User: The target is a putative Fis-like DNA-binding protein from Betaproteobacteria: MKTIPIAESVRANLQKYLDDLQGIPPTNLHAMLMAAVEKPLLEFVLERTGNNQSLASQWLGIHRNTLRKKMQEQDLLL

The starting nanobody is: QVQLQESGGGLVQAGGSLRLSCAASGSISKFYNGGWYRQAPGKQREFVAISQLDGIFYAGSVKGRFTISRDNAKNTVYLQMNSLEPEDTAVYYCNVFDSLDSYWGQGTQVTVSA

In silico complex, binder last:
């Protein structure tokens, strides 16, 4: 499986998105991109830590309360 | 994979109203954008309306007559079409942008008779 540099992937996806908008200005680009990246990040770390939020927060370098808030935003809480 | 289900099209007399619905199924971000495009026979697909998180845009030809709205609990985008004119006759396509990807519905026919 080949990987591409993250910056290259972000630029390509943003260009495609702008092309698909057909000249309509975007108004929520930051929210869309951050959510698109953060969900797989949280899913990956939660999977590898067996849904241990304390350990996952250590891997992520964020406080446990911050992790819980982000999980709510991404519909990852049970 | 996001799947779109359009409804609400049909035949209506000039001056009438229709409400189009587009329900998105599958895993979709709460930050999705939803919009409507239309295509009359022999013409290019043209923009009608789009709802972004805090931004709503309309084509000049429908502004004041059409209203886009969304119900995020149902992942559904609506287009309320009032004061319909024969020139509004077209296939209306729902368009959803999620995670920068574009999804299109199959289209619903709107026919406005004089």
């Amino acid at each position: 499986m080949k990987t591409i540099p993250i910056a290259e992937s972000v630029r390509a996806n943003l260009q495609k998105y702008l092309d698909d908008l057909q000249g309509i200005p975007p108004t929520n680009l930051h929210a869309m991109l951050m959510a698109a990246v953060e969900k797989p990040l949280l899913e990956f770390v939660l999977e590898r830590t067996g849904n241990n939020q304390s350990l996952a927060s250590q891997w992520l370098g964020i406080h446990r309360n911050t992790l819980r808030k982000k999980m709510q935003e991404q519909d990852l809480l049970l | 994979q996001v799947q779109l289900q359009e409804s609400g099209g049909g035949l209506v007399q000039a001056g009438g109203s229709l409400r189009l619905s587009c329900a998105a199924s599958g895993s979709i971000s709460k930050f999705y954008n939803g919009g409507w495009y239309r295509q009359a026979p022999g013409k290019q697909r043209e923009f009608v309306a789009i709802s972004q998180l805090d931004g709503i845009f309309y084509a000049g030809s429908v502004k004041g007559r059409f209203t886009i709205s969304r119900d995020n609990a149902k992942n559904t985008v609506y287009l309320q079409m009032n004061s319909l004119e024969p020139e509004d006759t077209a296939v209306y396509y729902c368009n959803v942008f999620d995670s920068l990807d574009s999804y299109w519905g199959q289209g619903t026919q709107v026919t406005v008779s004089a």

How does it sit, numbering each chain sequentially?

Advisor: It lies across the target's helices and a loop. In CDR3, F97 packs against target Y17, D20 and L21, and L100 against target N13, L14 and Y17. In CDR1, N33 hydrogen-bonds to target Y17 and N28, while CDR2 and framework F47 cover the target loop from I24 to N28. Every structure and binding effect here comes from computation rather than experiment.

User: How would you categorise the predicted effect of N33D, F97Y and S99A together?

Advisor: Affinity-enhancing, so this variant becomes the current lead. Y97 gives up target L21 but reaches M32 and hydrogen-bonds to D20, as its added hydroxyl allows. D33 keeps the bond to target Y17, losing that to N28, and A99 extends from target A36 to A35. No mutation can be credited alone.

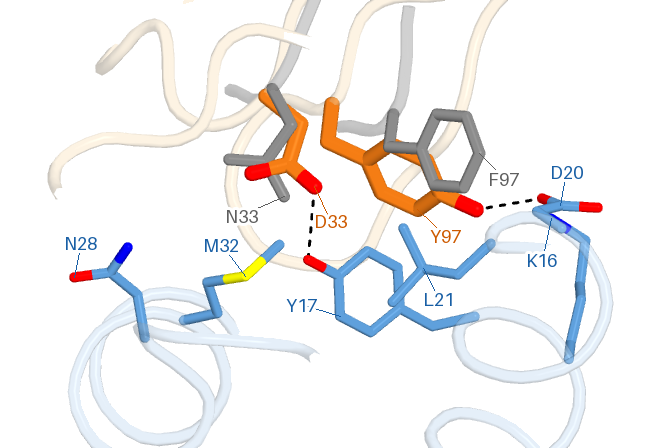
F97Y and N33D near target Y17, D20 and M32, with old side chains gray, new ones orange and target residues blue. The close-ups each come from a single predicted structure, whose polar contacts are dashed; the description keeps to bonds found in a majority of the models.

User: Do Q52H and D54L cost us any binding?

Advisor: Yes, a loss is predicted. H52 still bonds to the target's P25 backbone but drops glutamine's hydrogen bonds to T27. L54, like the aspartate, only grazes the target, so it seems to offer little compensation.

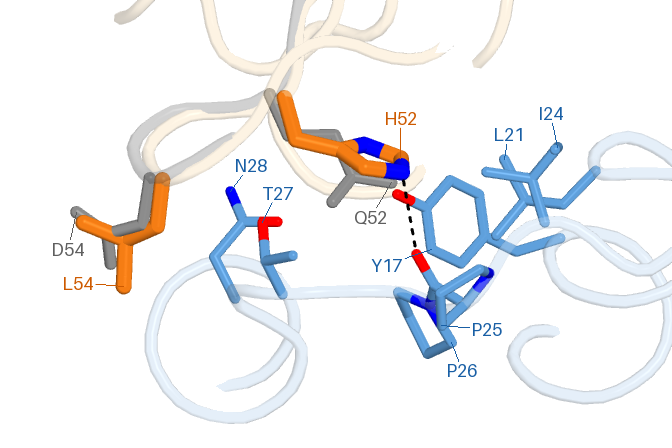
Q52H and D54L beside target L21, P25 and T27.

User: What label fits Y32I with D54Y?

Advisor: Detrimental, by prediction. Y32 spans target A31, M32 and A35, whereas the smaller isoleucine meets N28 and M32. Y54 gains a backbone hydrogen bond to target T27, but the lost helix coverage may matter more.

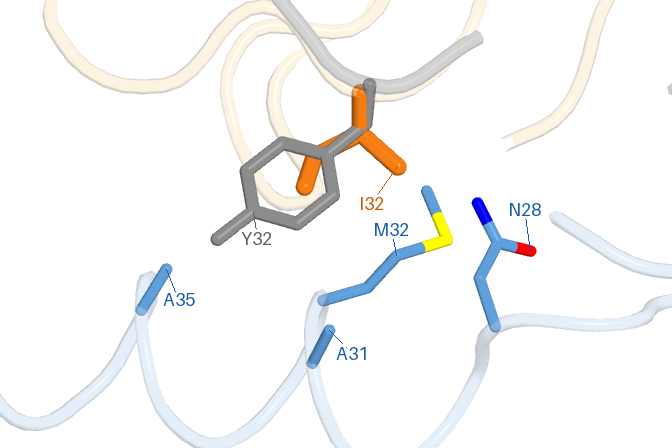
Y32I with target N28, A31, M32 and A35.

User: Where do I28Q, Y32F and Y97P fall?

Advisor: Strongly affinity-reducing in the model, with no reliable placement from which to read contacts. Proline cannot supply Y97's aromatic ring or its bond to target D20, and may distort CDR3, though the other mutations could contribute.

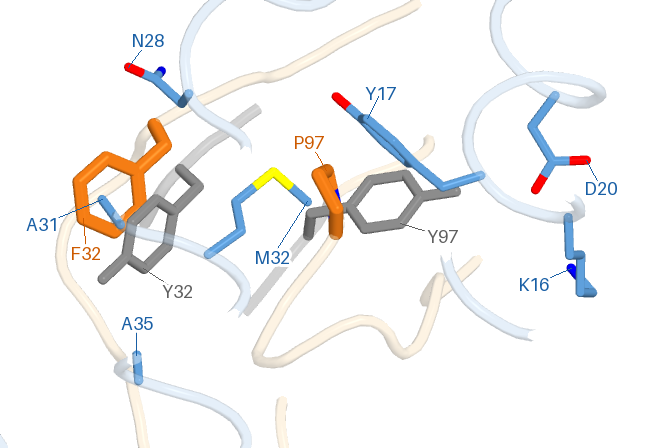
Y97P and Y32F with target Y17, D20, M32 and A35.

User: Is there a price for S29A, D33E and S102F?

Advisor: Yes, a large predicted loss, and the binding mode is uncertain. The mutations remove the serine that bonds to target K16, alter the one touching Q74 and lengthen the acid facing Y17. Their effects cannot be separated.

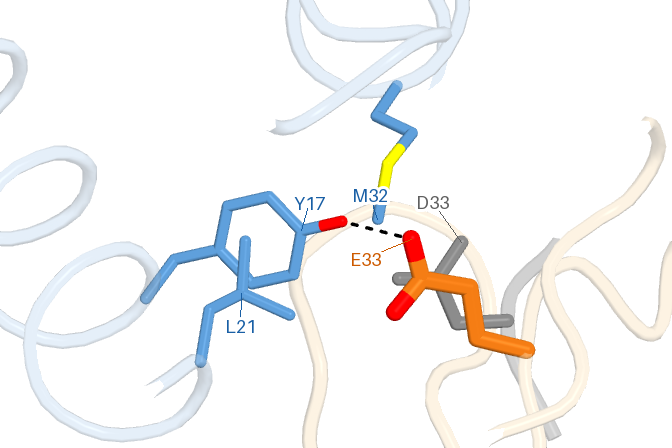
D33E near target Y17, L21 and M32.

User: Choose a label for D33S, L53E and D54V.

Advisor: Predicted detrimental. S33 keeps the bond to target Y17, E53 stays against N28, and V54 adds a backbone bond to T27. The cost may lie elsewhere, as Y97 stops packing against target D20 and L100 against Y17.

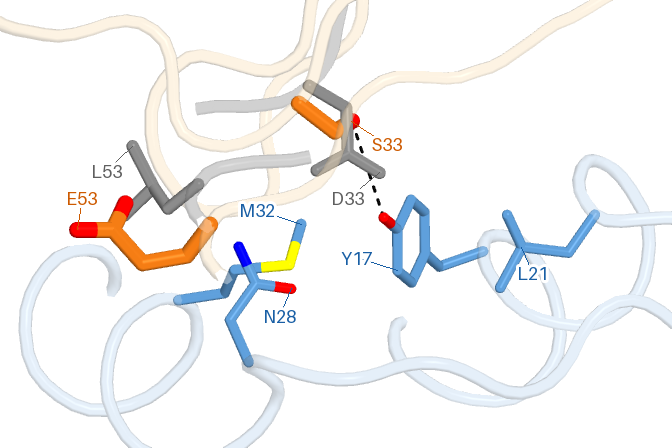
D33S and L53E with target Y17 and N28.

User: Categorise Q52T, L100F and S102W.

Advisor: Predicted to reduce affinity sharply, with no dependable pose. Threonine may be too short for Q52's bonds to the target loop. Bulky rings also replace L100, which nestles among target L14, Y17, M32, L33 and A36, and S102 beside target K16.

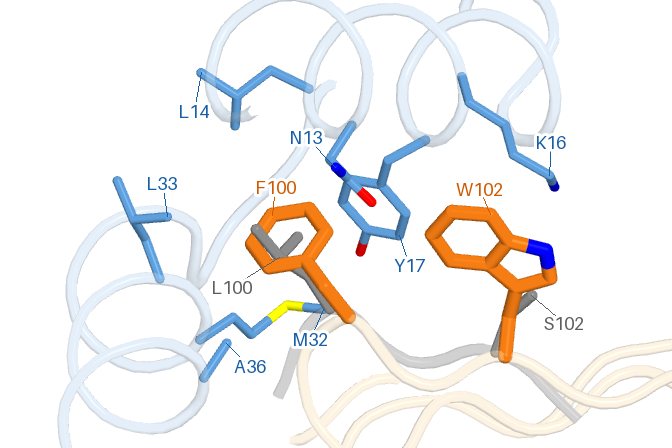
L100F and S102W with target L14, K16, Y17 and L33.

User: Do we lose anything with S27E, S29R and L100F?

Advisor: Yes, modelled binding falls. E27 makes no lasting contact, and R29 brings positive charge near target K39, which plausibly repels it. F100 stays in the hydrophobic patch, trading target A36 for L29.

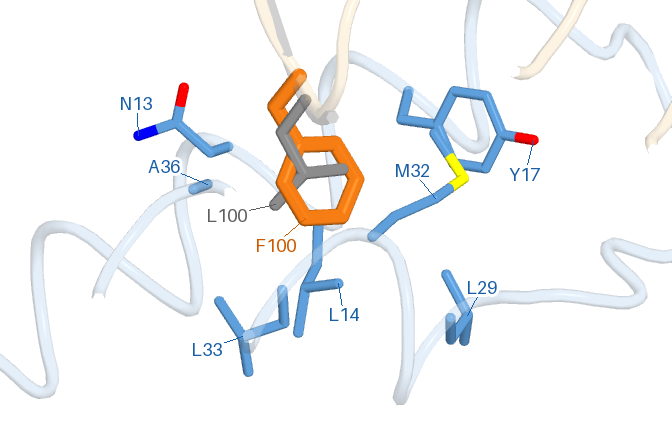
L100F among target L14, Y17, L29, M32 and A36.

User: How would you label I28T, Y32K and L53E?

Advisor: Detrimental in the predictions. K32 retains only target M32 from the tyrosine's footprint, again suggesting that a ring covers this helix better. E53 gains a hydrogen bond to target N28, and T28 merely brushes target D75.

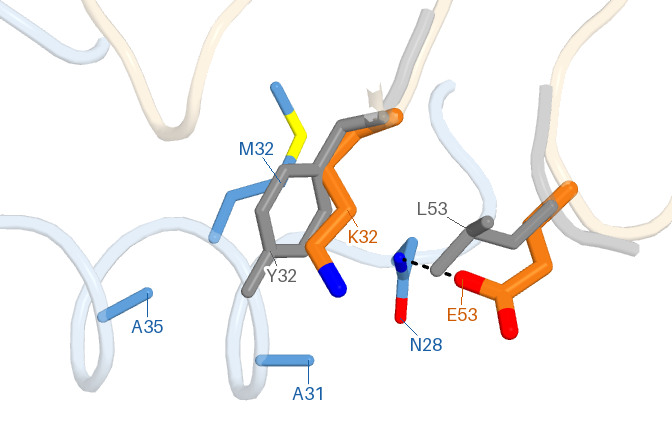
Y32K and L53E near target N28, A31, M32 and A35.

User: Which category for D33S with F57Y?

Advisor: Strongly affinity-reducing, as computed, and no trustworthy pose emerges. In the current lead, D33 bonds to target Y17 and F57 rests on target I24 and P25. Without new contacts to compare, the cause is unclear.

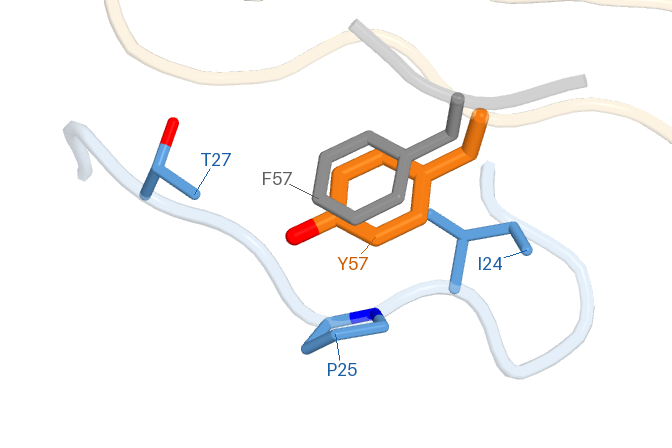
F57Y beside target I24, P25 and T27.

User: Do D54K, F57S and S102G cost binding?

Advisor: No, a gain is predicted, making this the current lead. K54 packs against target T27, S57 keeps I24 but releases P25, and G102 loses the bond to K16. Q52's bonds to target T27 also go, so those are dispensable here. Framework Y37 and W104 now reach target Q22 and D20 respectively, perhaps because smaller side chains let the nanobody settle differently.

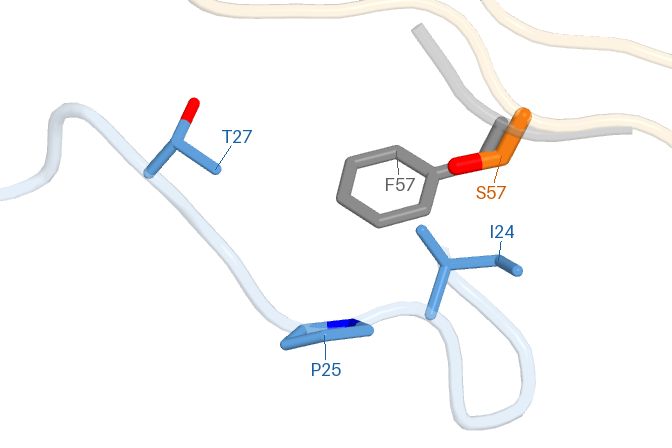
F57S beside target I24, P25 and T27.

User: Pick a label for K30R with L53E.

Advisor: Neutral in the model, so the current lead stays. Neither lysine nor arginine at binder position 30 engages the target steadily, and E53 lies against target N28 just as leucine does.

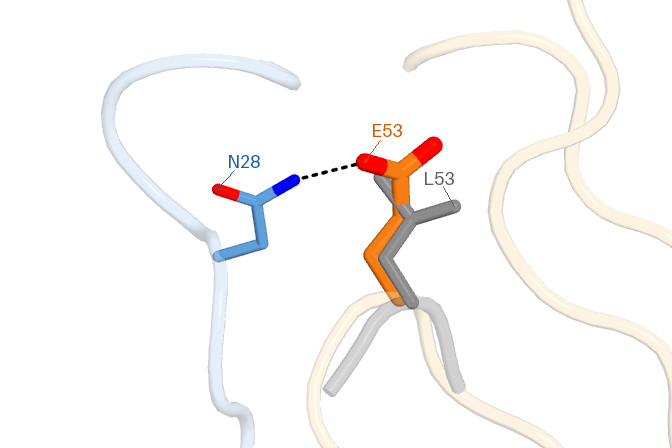
L53E next to target N28.

User: How do D33E, L53R and S57D classify?

Advisor: As affinity-reducing, by prediction. E33 still bonds to target Y17 and adds M32, while R53 stays on N28. D57 largely withdraws from target I24, possibly because a charge suits that hydrophobic neighbour poorly.

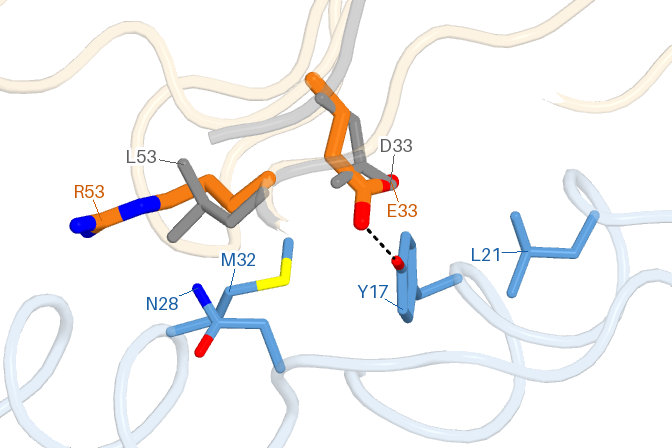
D33E and L53R with target Y17, N28 and M32.

User: Is binding sacrificed with L53Y, Y97W and A99V?

Advisor: Yes, the predicted loss is large, and the placement is unreliable. Each side chain grows. Tryptophan lacks the hydroxyl Y97 can offer target D20, and valine may crowd target A35 and A36, but both explanations are inferences.

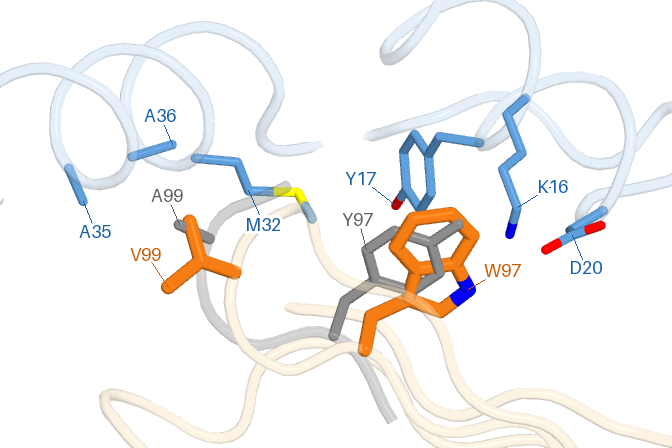
Y97W and A99V with target D20, A35 and A36.

User: And the label for G34D with L53E?

Advisor: Predicted beneficial, and it becomes the current lead. D34 makes no steady contact, like the glycine, and E53 remains on target N28. Elsewhere, Y32 gains target A35, Y37 gains D20, and R45 forms a backbone bond to Q22. Since L53E with K30R is neutral, G34D may act indirectly, though it never appears alone.

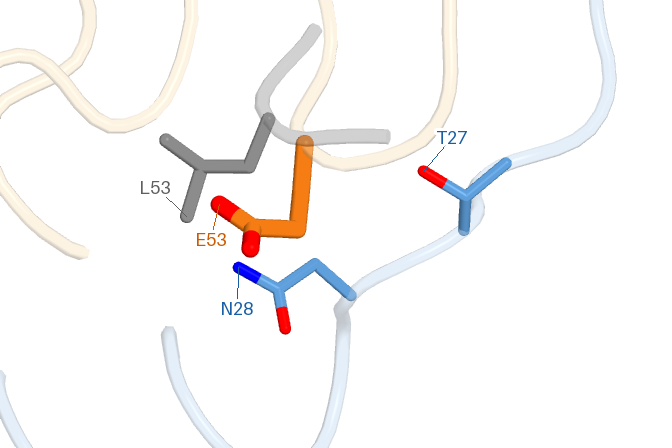
L53E near target T27 and N28.

User: Categorise D33S with L100Y.

Advisor: Strongly affinity-reducing in the predictions. S33 bonds to target Y17 but no longer packs against it. Y100 bonds to the target's L29 backbone and adds N13, yet leaves A36, while Y37 loses target Q22. The larger ring may shift the nanobody unfavorably.

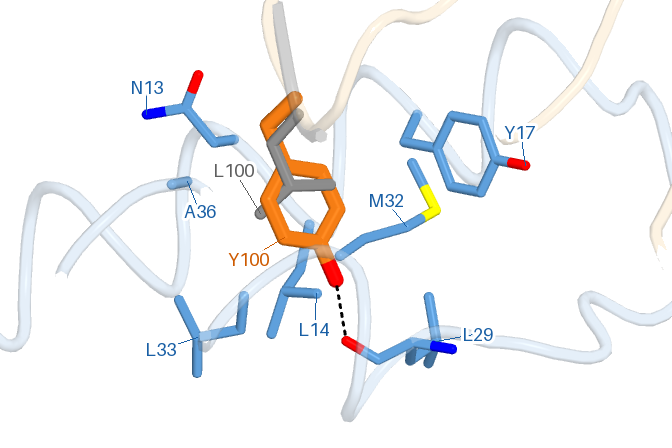
L100Y among target N13, Y17, L29 and A36.

User: Do E53A, Y97F and L100I carry a cost?

Advisor: Yes, a large predicted one. A53 still touches target N28, but F97 loses the bond to D20 and the contact with M32. I100 gains target N13 while leaving L14, Y17 and A36, suggesting that shape matters as well as hydrophobicity.

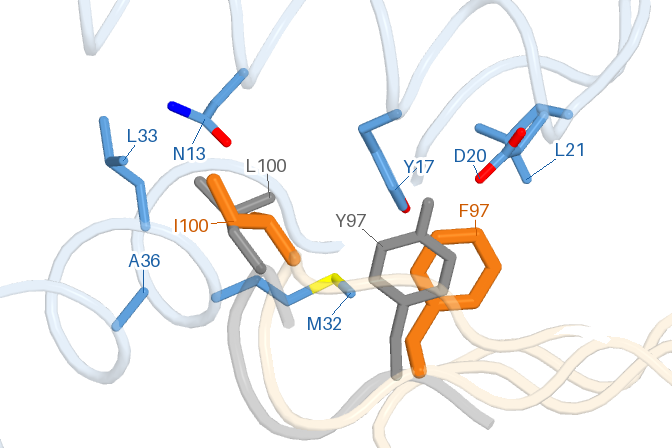
L100I and Y97F with target Y17, D20, M32 and A36.

User: Which design comes out best, and what does this target want?

Advisor: The best carries N33D, G34D, L53E, D54K, F57S, F97Y, S99A and S102G: QVQLQESGGGLVQAGGSLRLSCAASGSISKFYDDGWYRQAPGKQREFVAISQEKGISYAGSVKGRFTISRDNAKNTVYLQMNSLEPEDTAVYYCNVYDALDGYWGQGTQVTVSA

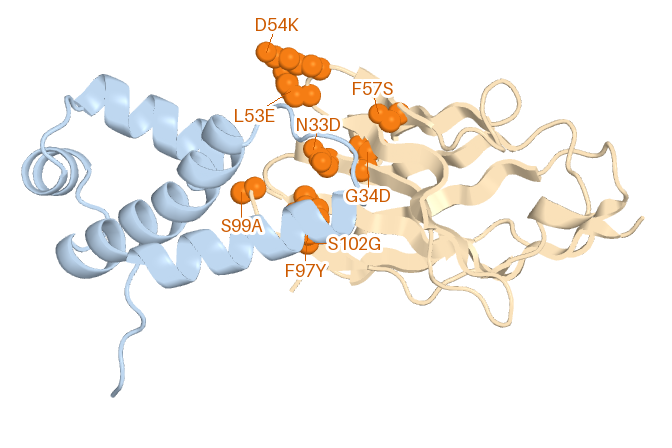
The final complex, with the target pale blue, the binder pale orange and side chains that differ from the start as orange spheres.

Its predicted binding is far better than the starting design's, though the modelled interface is only moderately certain. Because the mutations come in groups, individual preferences remain inferences.

The predictions favor a closely fitted CDR3: tyrosine at 97 to cover target Y17 and M32 and bond to D20, a small alanine at 99 against target A35 and A36, and leucine at 100 in the patch around target L14 and L33. In CDR1, they favor tyrosine at 32 over target M32 and A35, and aspartate at 33 bonding to target Y17. Along the target loop, binder Q52 bonds to the P25 backbone and K54 rests on T27, while framework Y37, R45, F47 and W104 extend the interface across target D20, Q22 and I24. Binder position 53 accepts leucine or glutamate, and small residues serve at 57 and 102.

The predictions argue against replacing binder Y32, D33, Y97 or L100, even with close relatives, and against placing positive charge beside target K39 or an acid against target I24.